The target is a YdhG-like domain-containing protein from Rhodobacterales.

Target sequence: MSDAKTVETDADPRAFVEGVSPSVRAADGLVLLDKFQEWTGWPPRMWGDSIVGFGKYEYNYASGRSGVWPRTGFSPRKANLSIYLMPGVKKYANQLAALGPHKHSVSCLYVTRLARIDLDVLGSIVRASLADMDTIYGPQR

Starting nanobody, numbered sequentially: DVQLQESGGGLVQAGGSLRLSCAASGSTVSFKVRGWWRQAPGKEREFVARIDDGGGTNLADSVKGRFTISIDSAENTLALQMNRLKPEDTAVYYCFAYADDLYWGQGTQVTVSS

Modelled complex:
């Protein structure tokens, strides 16, 4: 898709989260919506169709990729909640050991239910990732 | 092992200019982001500027219009051009570089006299 990127929109994040399936995903998503506002101190924003993002940073890489992306966020998916940790998930391995059941990619953490994890540990990971983003990209304005 | 070394610090009168450089040694790692932080005595560290490996930049509001961050591609060194310096720019300036890990220099003193 050469002419479209995931971009920040004016869509209502709460309405989006309330509308996801299954209902347990929506319930967990609403908890994360409130918790991410508490942890980040920033209002939620929709990015593309399905990402609830908090803060943003600009990038321009030698690969030719450039744009704007949220500093952190989550996406309630059919099977799990995706959590965006942009410095890279493995940097938080010590805290992840105490989180509870999860999987991850390079920059996404996946959990199936918030009831199965320690939400305070998740908050500590999100806050640590934002401190790293401040160091690398500078403070959120 | 990557080592970062700042140079170009010193004493300069207010309104003057100074150019800091930061060289990397000990590795051929390609950095995604490089930049500068500073710390004045008794104050918290302050972000100054960063540059992506594709040339994108971001500068703190306190230095916009006065400071320019760049990479010298011939020498592959990071530079900070500081113009119209003020006494409040007095600080130790630290370069950093990020790839998979975050590396810091030892710092260089900049002192701006009135």
């Amino acid at each position: 898709m050469s002419d479209a990127k995931t971009v920040e929109t004016d869509a209502d994040p709460r309405a989006f989260v309330e509308g996801v399936s299954p209902s347990v995903r929506a319930a967990d998503g609403l908890v994360l919506l409130d918790k991410f506002q508490e942890w980040t101190g920033w209002p939620p924003r929709m990015w593309g169709d399905s990402i609830v993002g908090f803060g943003k940073y600009e990038y321009n890489y030698a690969s030719g990729r450039s744009g704007v992306w949220p500093r952190t966020g989550f996406s309630p998916r059919k099977a799990n909640l995706s959590i965006y940790l942009m410095p890279g998930v493995k940097k938080y391995a010590n805290q992840l050991a105490a989180l509870g059941p999860h999987k991850h990619s390079v920059s996404c953490l996946y959990v199936t239910r918030l009831a199965r994890i320690d939400l305070d540990v998740l908050g500590s990971i999100v806050r640590a990732s934002l401190a790293d983003m401040d160091t690398i990209y500078g403070p959120q304005r | 092992d990557v080592q970062l070394q700042e140079s170009g610090g010193g004493l300069v009168q207010a309104g003057g200019s100074l150019r800091l450089s930061c060289a990397a040694s000990g590795s051929t790692v390609s950095f995604k982001v490089r930049g500068w932080w500073r710390q004045a005595p008794g104050k918290e560290r302050e972000f100054v500027a960063r540059i992506d490996d594709g040339g994108g930049t971001n500068l703190a509001d306190s230095v916009k219009g006065r400071f320019t961050i760049s990479i010298d591609s011939a020498e592959n060194t990071l530079a900070l051009q500081m113009n119209r310096l003020k006494p409040e720019d007095t600080a130790v300036y630290y370069c950093f570089a990020y790839a998979d890990d975050l590396y810091w220099g030892q710092g260089t003193q900049v002192t701006v006299s009135s």

All structures and binding effects here are computed predictions that still need testing at the bench.

Round 1 pairs S30K with D53S, which are predicted to favor complex formation relative to the starting sequence. In CDR2, Ser53 keeps the aspartate's hydrogen bond to the backbone of target Ala62 but no longer packs against that residue. In CDR1, position 30 makes no lasting contact before or after, while Lys32 gains packing with target Tyr61. Neither substitution can be credited alone, and both enter the parent sequence.

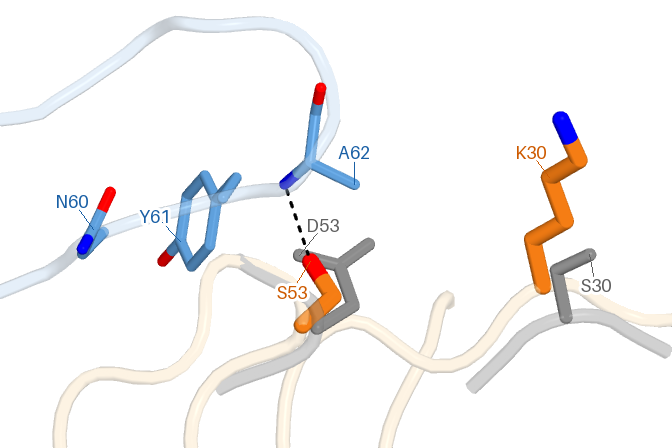
D53S and S30K near target Asn60, Tyr61 and Ala62, with old side chains gray, new ones orange and target residues blue. Here and below, any dashes link polar atoms that lie close in one sampled model; the text goes by what most predictions agree on, which may be fewer bonds.

Round 2 combines V33A and R50D, and modeling suggests much looser binding than the parent's. In the parent, CDR1 Val33 rests against target Ile136 and Tyr137, while CDR2 Arg50 packs against Tyr137 and hydrogen-bonds to the target backbone at Glu58 and Tyr137. The variant cannot be placed reliably, so lost packing and the charge reversal are only plausible causes.

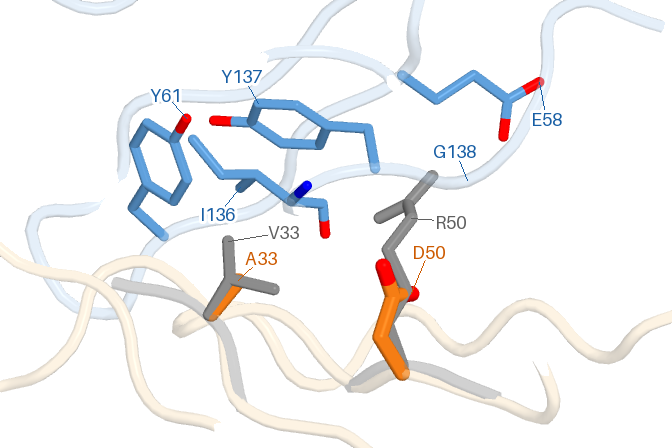
V33A and R50D overlaid on the parent's pose, near target Glu58, Ile136 and Tyr137.

For round 3's R50L and G54N variant, we'd expect far weaker binding than the parent's. Leucine cannot make the side-chain hydrogen bonds of binder Arg50, and asparagine replaces a CDR2 glycine whose backbone bonds to target Asn60. No dependable arrangement emerges to show which matters more.

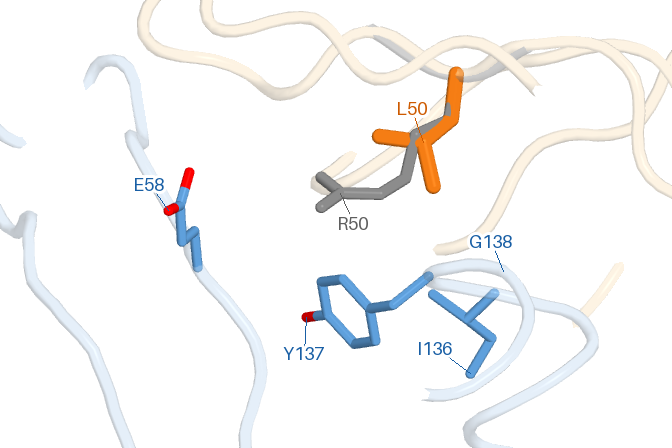
R50L overlaid on the parent's pose, near target Glu58 and Tyr137.

In round 4, V33T with S53D is predicted to disfavor complex formation relative to the parent. Binder Thr33 keeps target Ile136 but loses Tyr137, which framework Phe47 now touches. Binder Asp53 retains the bond to target Ala62 and packs against Tyr61 and Ala62. A hydroxyl in a hydrophobic contact, or the restored negative charge, may outweigh the added packing.

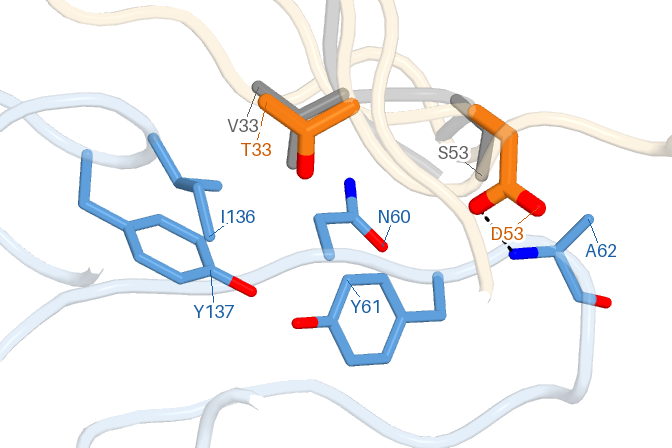
V33T and S53D with target Tyr61, Ala62, Ile136 and Tyr137.

Round 5 brings S53F and N58L, and the modeled complex suggests tighter binding than the parent's. Binder Phe53 trades serine's hydrogen bond for packing against target Tyr61 and Ala62, and binder Lys30 also reaches Ala62. At CDR2 position 58, a hydrogen bond to target Arg141 gives way to glancing contact with Tyr137, Gly138 and Pro139.

Binder Arg50 loses its bond to the backbone of target Glu58, and binder Asp52 and Gly54 lose theirs to the backbone of target Asn60, though Asp52 now bonds to that side chain. Aromatic packing may repay these losses, but the pair leaves the credit uncertain. Both substitutions carry forward.

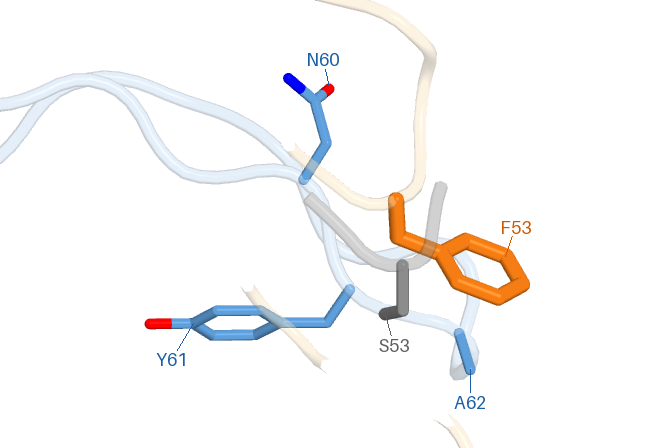
S53F beside target Asn60, Tyr61 and Ala62.

With G54Q and D101L in round 6, we'd expect much weaker binding than the new parent's. Binder Gly54 only brushes target Asn60, as CDR3 Asp101 does target Lys91. The variant has no trustworthy modeled position, and these faint contacts do not explain the loss.

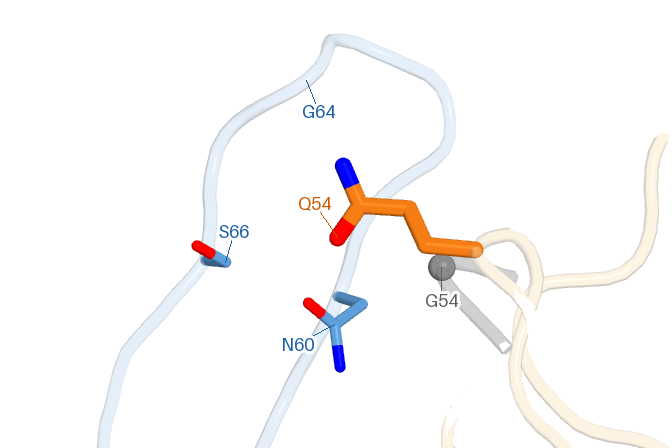
G54Q near target Asn60, Gly64 and Ser66.

Round 7 makes L58Q alone, which is predicted to strongly disfavor complex formation relative to the parent. Binder Gln58 hydrogen-bonds to the backbone of target Pro139, where leucine only grazes the stretch from Tyr137 to Pro139. Stripping water from the amide may cost more than the bond returns, although the contacts hardly account for so large an effect.

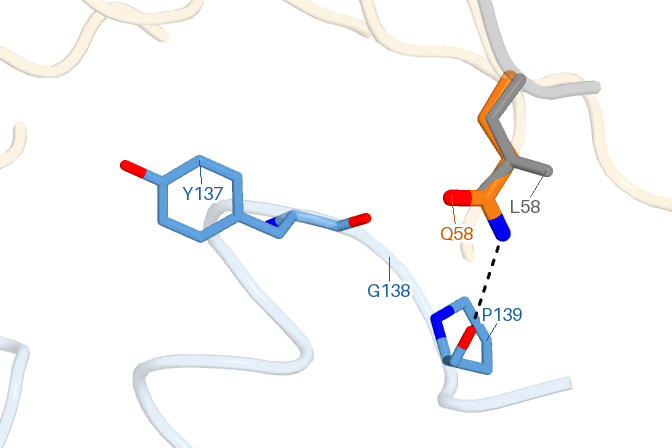
L58Q beside target Tyr137, Gly138 and Pro139.

In round 8, the modeled complex suggests that F96K greatly loosens binding versus the parent. CDR3 Phe96 lies against Ile136 on a target helix. Lysine instead packs against target Thr135 and bonds to the backbones of Thr135 and Ile136. Framework Trp37 loses its own bond to Thr135, while binder Leu58 gains contact with target Arg141. The likely cost is burying a charge where a hydrophobic ring fits.

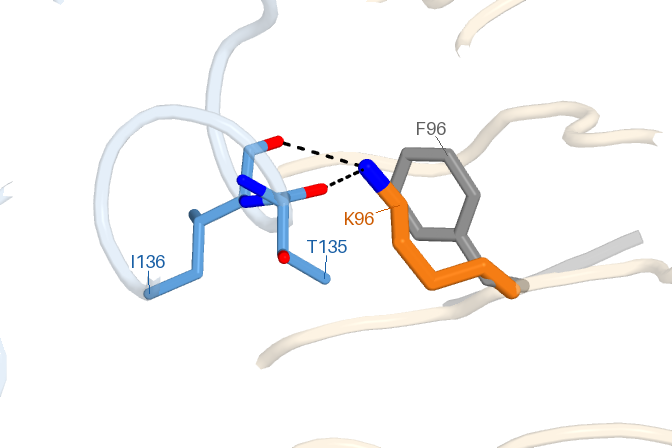
F96K beside target Thr135 and Ile136.

For round 9's D52G and F53M variant, we'd expect binding far weaker than the parent's. Binder Gly52 gives up the hydrogen bond and most contact with target Asn60, and Met53 holds target Ala62 but not Tyr61. Binder Lys30 and Lys32 also let go of Ala62 and Tyr61, respectively. A bond gained between CDR3 Tyr98 and the backbone of target Pro87 apparently cannot offset the thinner packing.

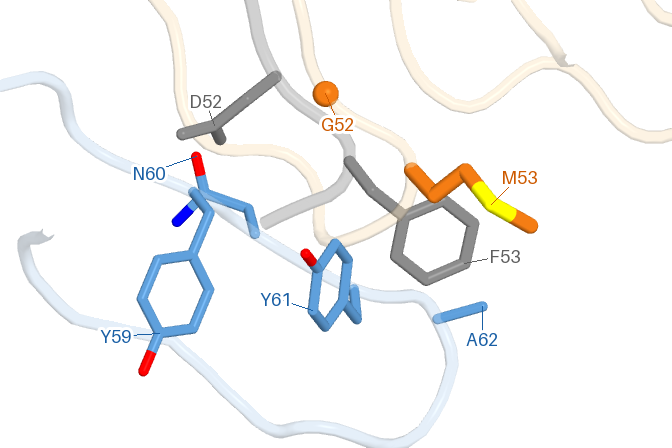
D52G and F53M along target Tyr59 to Ala62.

Round 10 joins K32S and R50Y, which are computed to strongly disfavor complex formation relative to the parent. Serine is probably too short to reach target Tyr61 as Lys32 does, and tyrosine may not reproduce Arg50's hold on target Tyr137. Both ideas remain inferences because the variant's placement is unresolved.

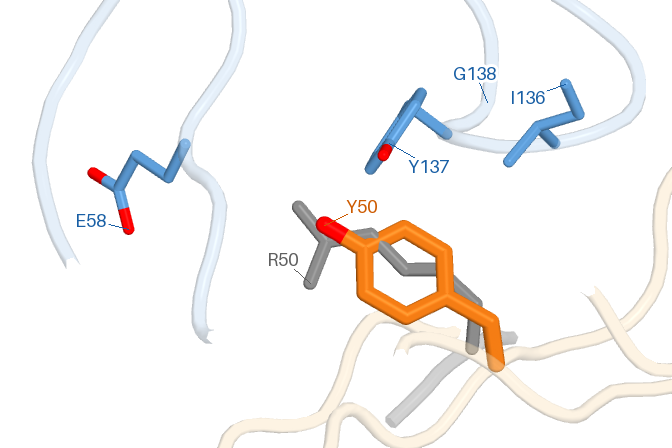
R50Y near target Glu58, Ile136 and Tyr137.

Round 11 takes G54N by itself, and the modeled complex suggests looser binding than the parent's. Binder Asn54 adds a hydrogen bond and packing with target Asn60, which glycine scarcely meets, so the contacts do not explain the decline. Glycine may allow a loop conformation that other residues strain.

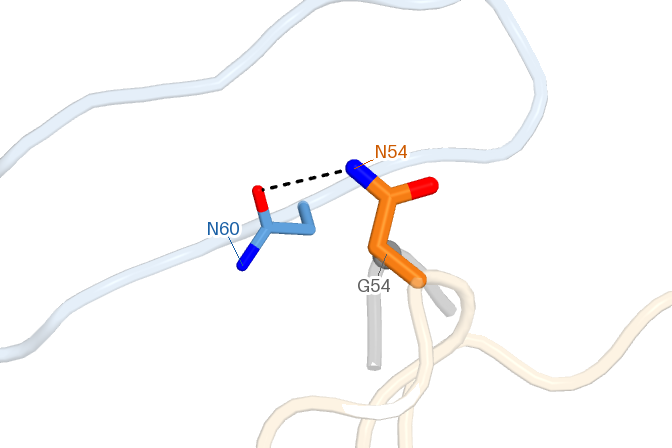
G54N beside target Asn60.

With R50A and G54I in round 12, we'd expect much weaker binding than the parent's. Alanine removes the side chain that holds target Tyr137, while branched isoleucine may restrict CDR2 near target Asn60. No reliable complex is predicted, and either substitution could be responsible.

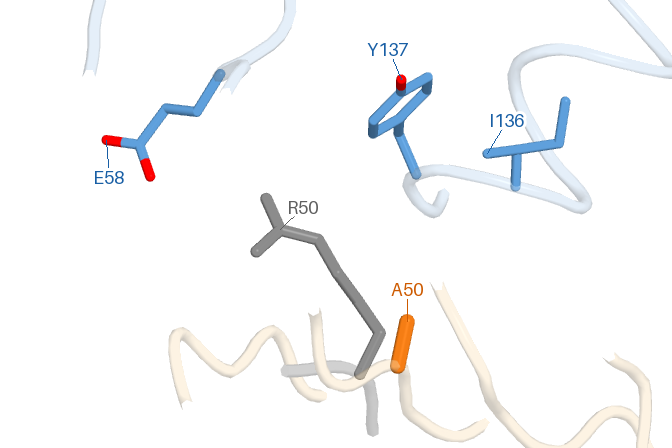
R50A near target Glu58, Ile136 and Tyr137.

In round 13, R50F with D52S is predicted to heavily disfavor complex formation relative to the parent. Phenylalanine cannot donate arginine's hydrogen bond to target Tyr137, and serine may fall short of target Asn60, though the variant's geometry is uncertain. Every replacement of binder Arg50 so far fares badly, which suggests an anchoring role, but each comes with a second substitution.

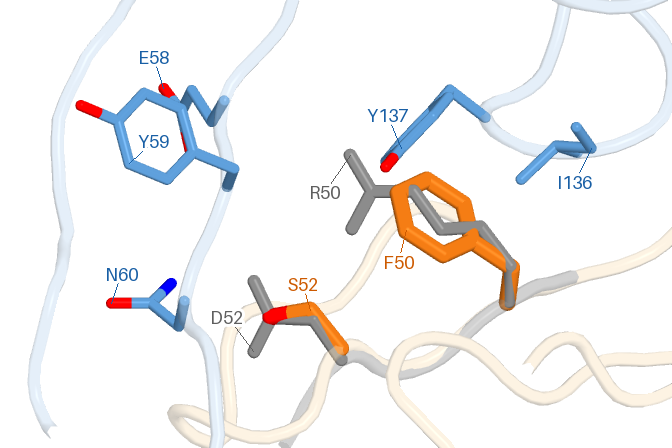
R50F and D52S overlaid on the parent's pose, near target Glu58, Asn60 and Tyr137.

Round 14 makes G54Y, and the modeled complex suggests that it loosens binding versus the parent. Where glycine makes little contact, binder Tyr54 covers target Asn60, Tyr61 and Ala62 and bonds to the Ala62 backbone, while binder Asp52 loses its bond to Asn60. As with asparagine, extra contact brings no benefit, consistent with a loop that prefers glycine.

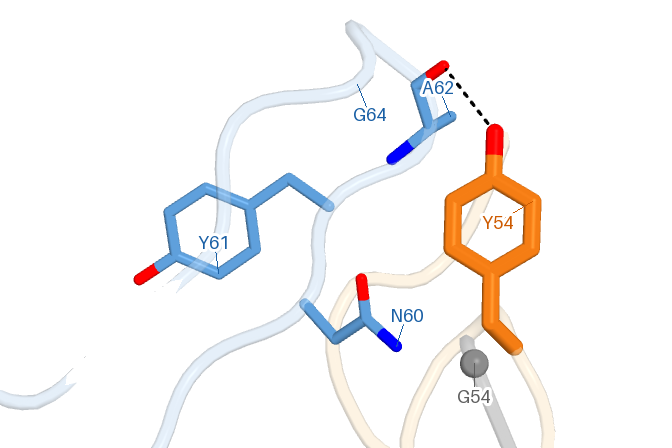
G54Y beside target Asn60, Tyr61 and Ala62.

For round 15's D52I variant, we'd expect stronger binding than the parent's. Binder Ile52 exchanges aspartate's hydrogen bond and packing with target Asn60 for packing against Glu58, Tyr59 and Tyr137, bridging the target's strand and helix. Binder Phe53 takes up Asn60 through packing and a hydrogen bond from its own backbone. A nonpolar side chain probably suits these tyrosines and avoids a like charge near target Glu58. The substitution is kept.

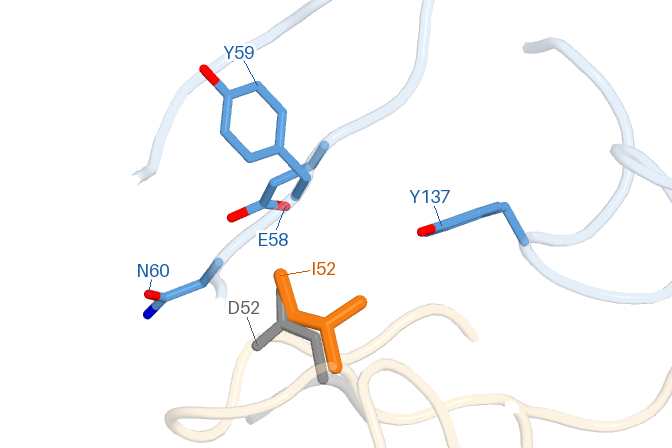
D52I among target Glu58, Tyr59, Asn60 and Tyr137.

The best design carries S30K, D52I, S53F (originally Asp53) and N58L. Its interface is modeled with confidence, and it is predicted to bind far better than the starting nanobody.

Final sequence: DVQLQESGGGLVQAGGSLRLSCAASGSTVKFKVRGWWRQAPGKEREFVARIIFGGGTLLADSVKGRFTISIDSAENTLALQMNRLKPEDTAVYYCFAYADDLYWGQGTQVTVSS

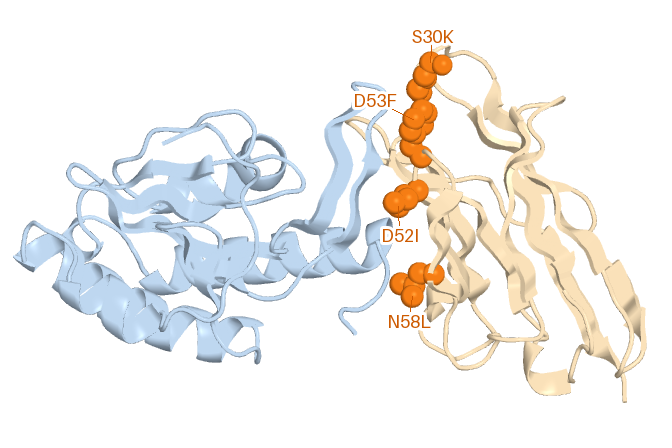
The final complex, with the target pale blue, the binder pale orange and side chains that differ from the start as orange spheres.

The predictions favor a binder that covers target Thr135 to Tyr137 with hydrophobic side chains and extends that packing to target Glu58 through Ala62. On the binder, the clearest preferences are nonpolar Ile52, Leu58 and Phe96, together with glycine at 54. Paired substitutions also support valine at 33, an aromatic ring at 53, and arginine at 50 to bond with the backbone of target Tyr137. Framework Trp37, Arg45 and Trp104 meet target Thr135, CDR3 Tyr98 and Leu102 meet target Ile136, and binder Asp61 forms a salt bridge with target Arg141, but these positions are untested. The predictions argue against replacing Arg50, adding a side chain at 54, or trading nonpolar contact at 58 or 96 for a polar or charged group, even when it makes new hydrogen bonds.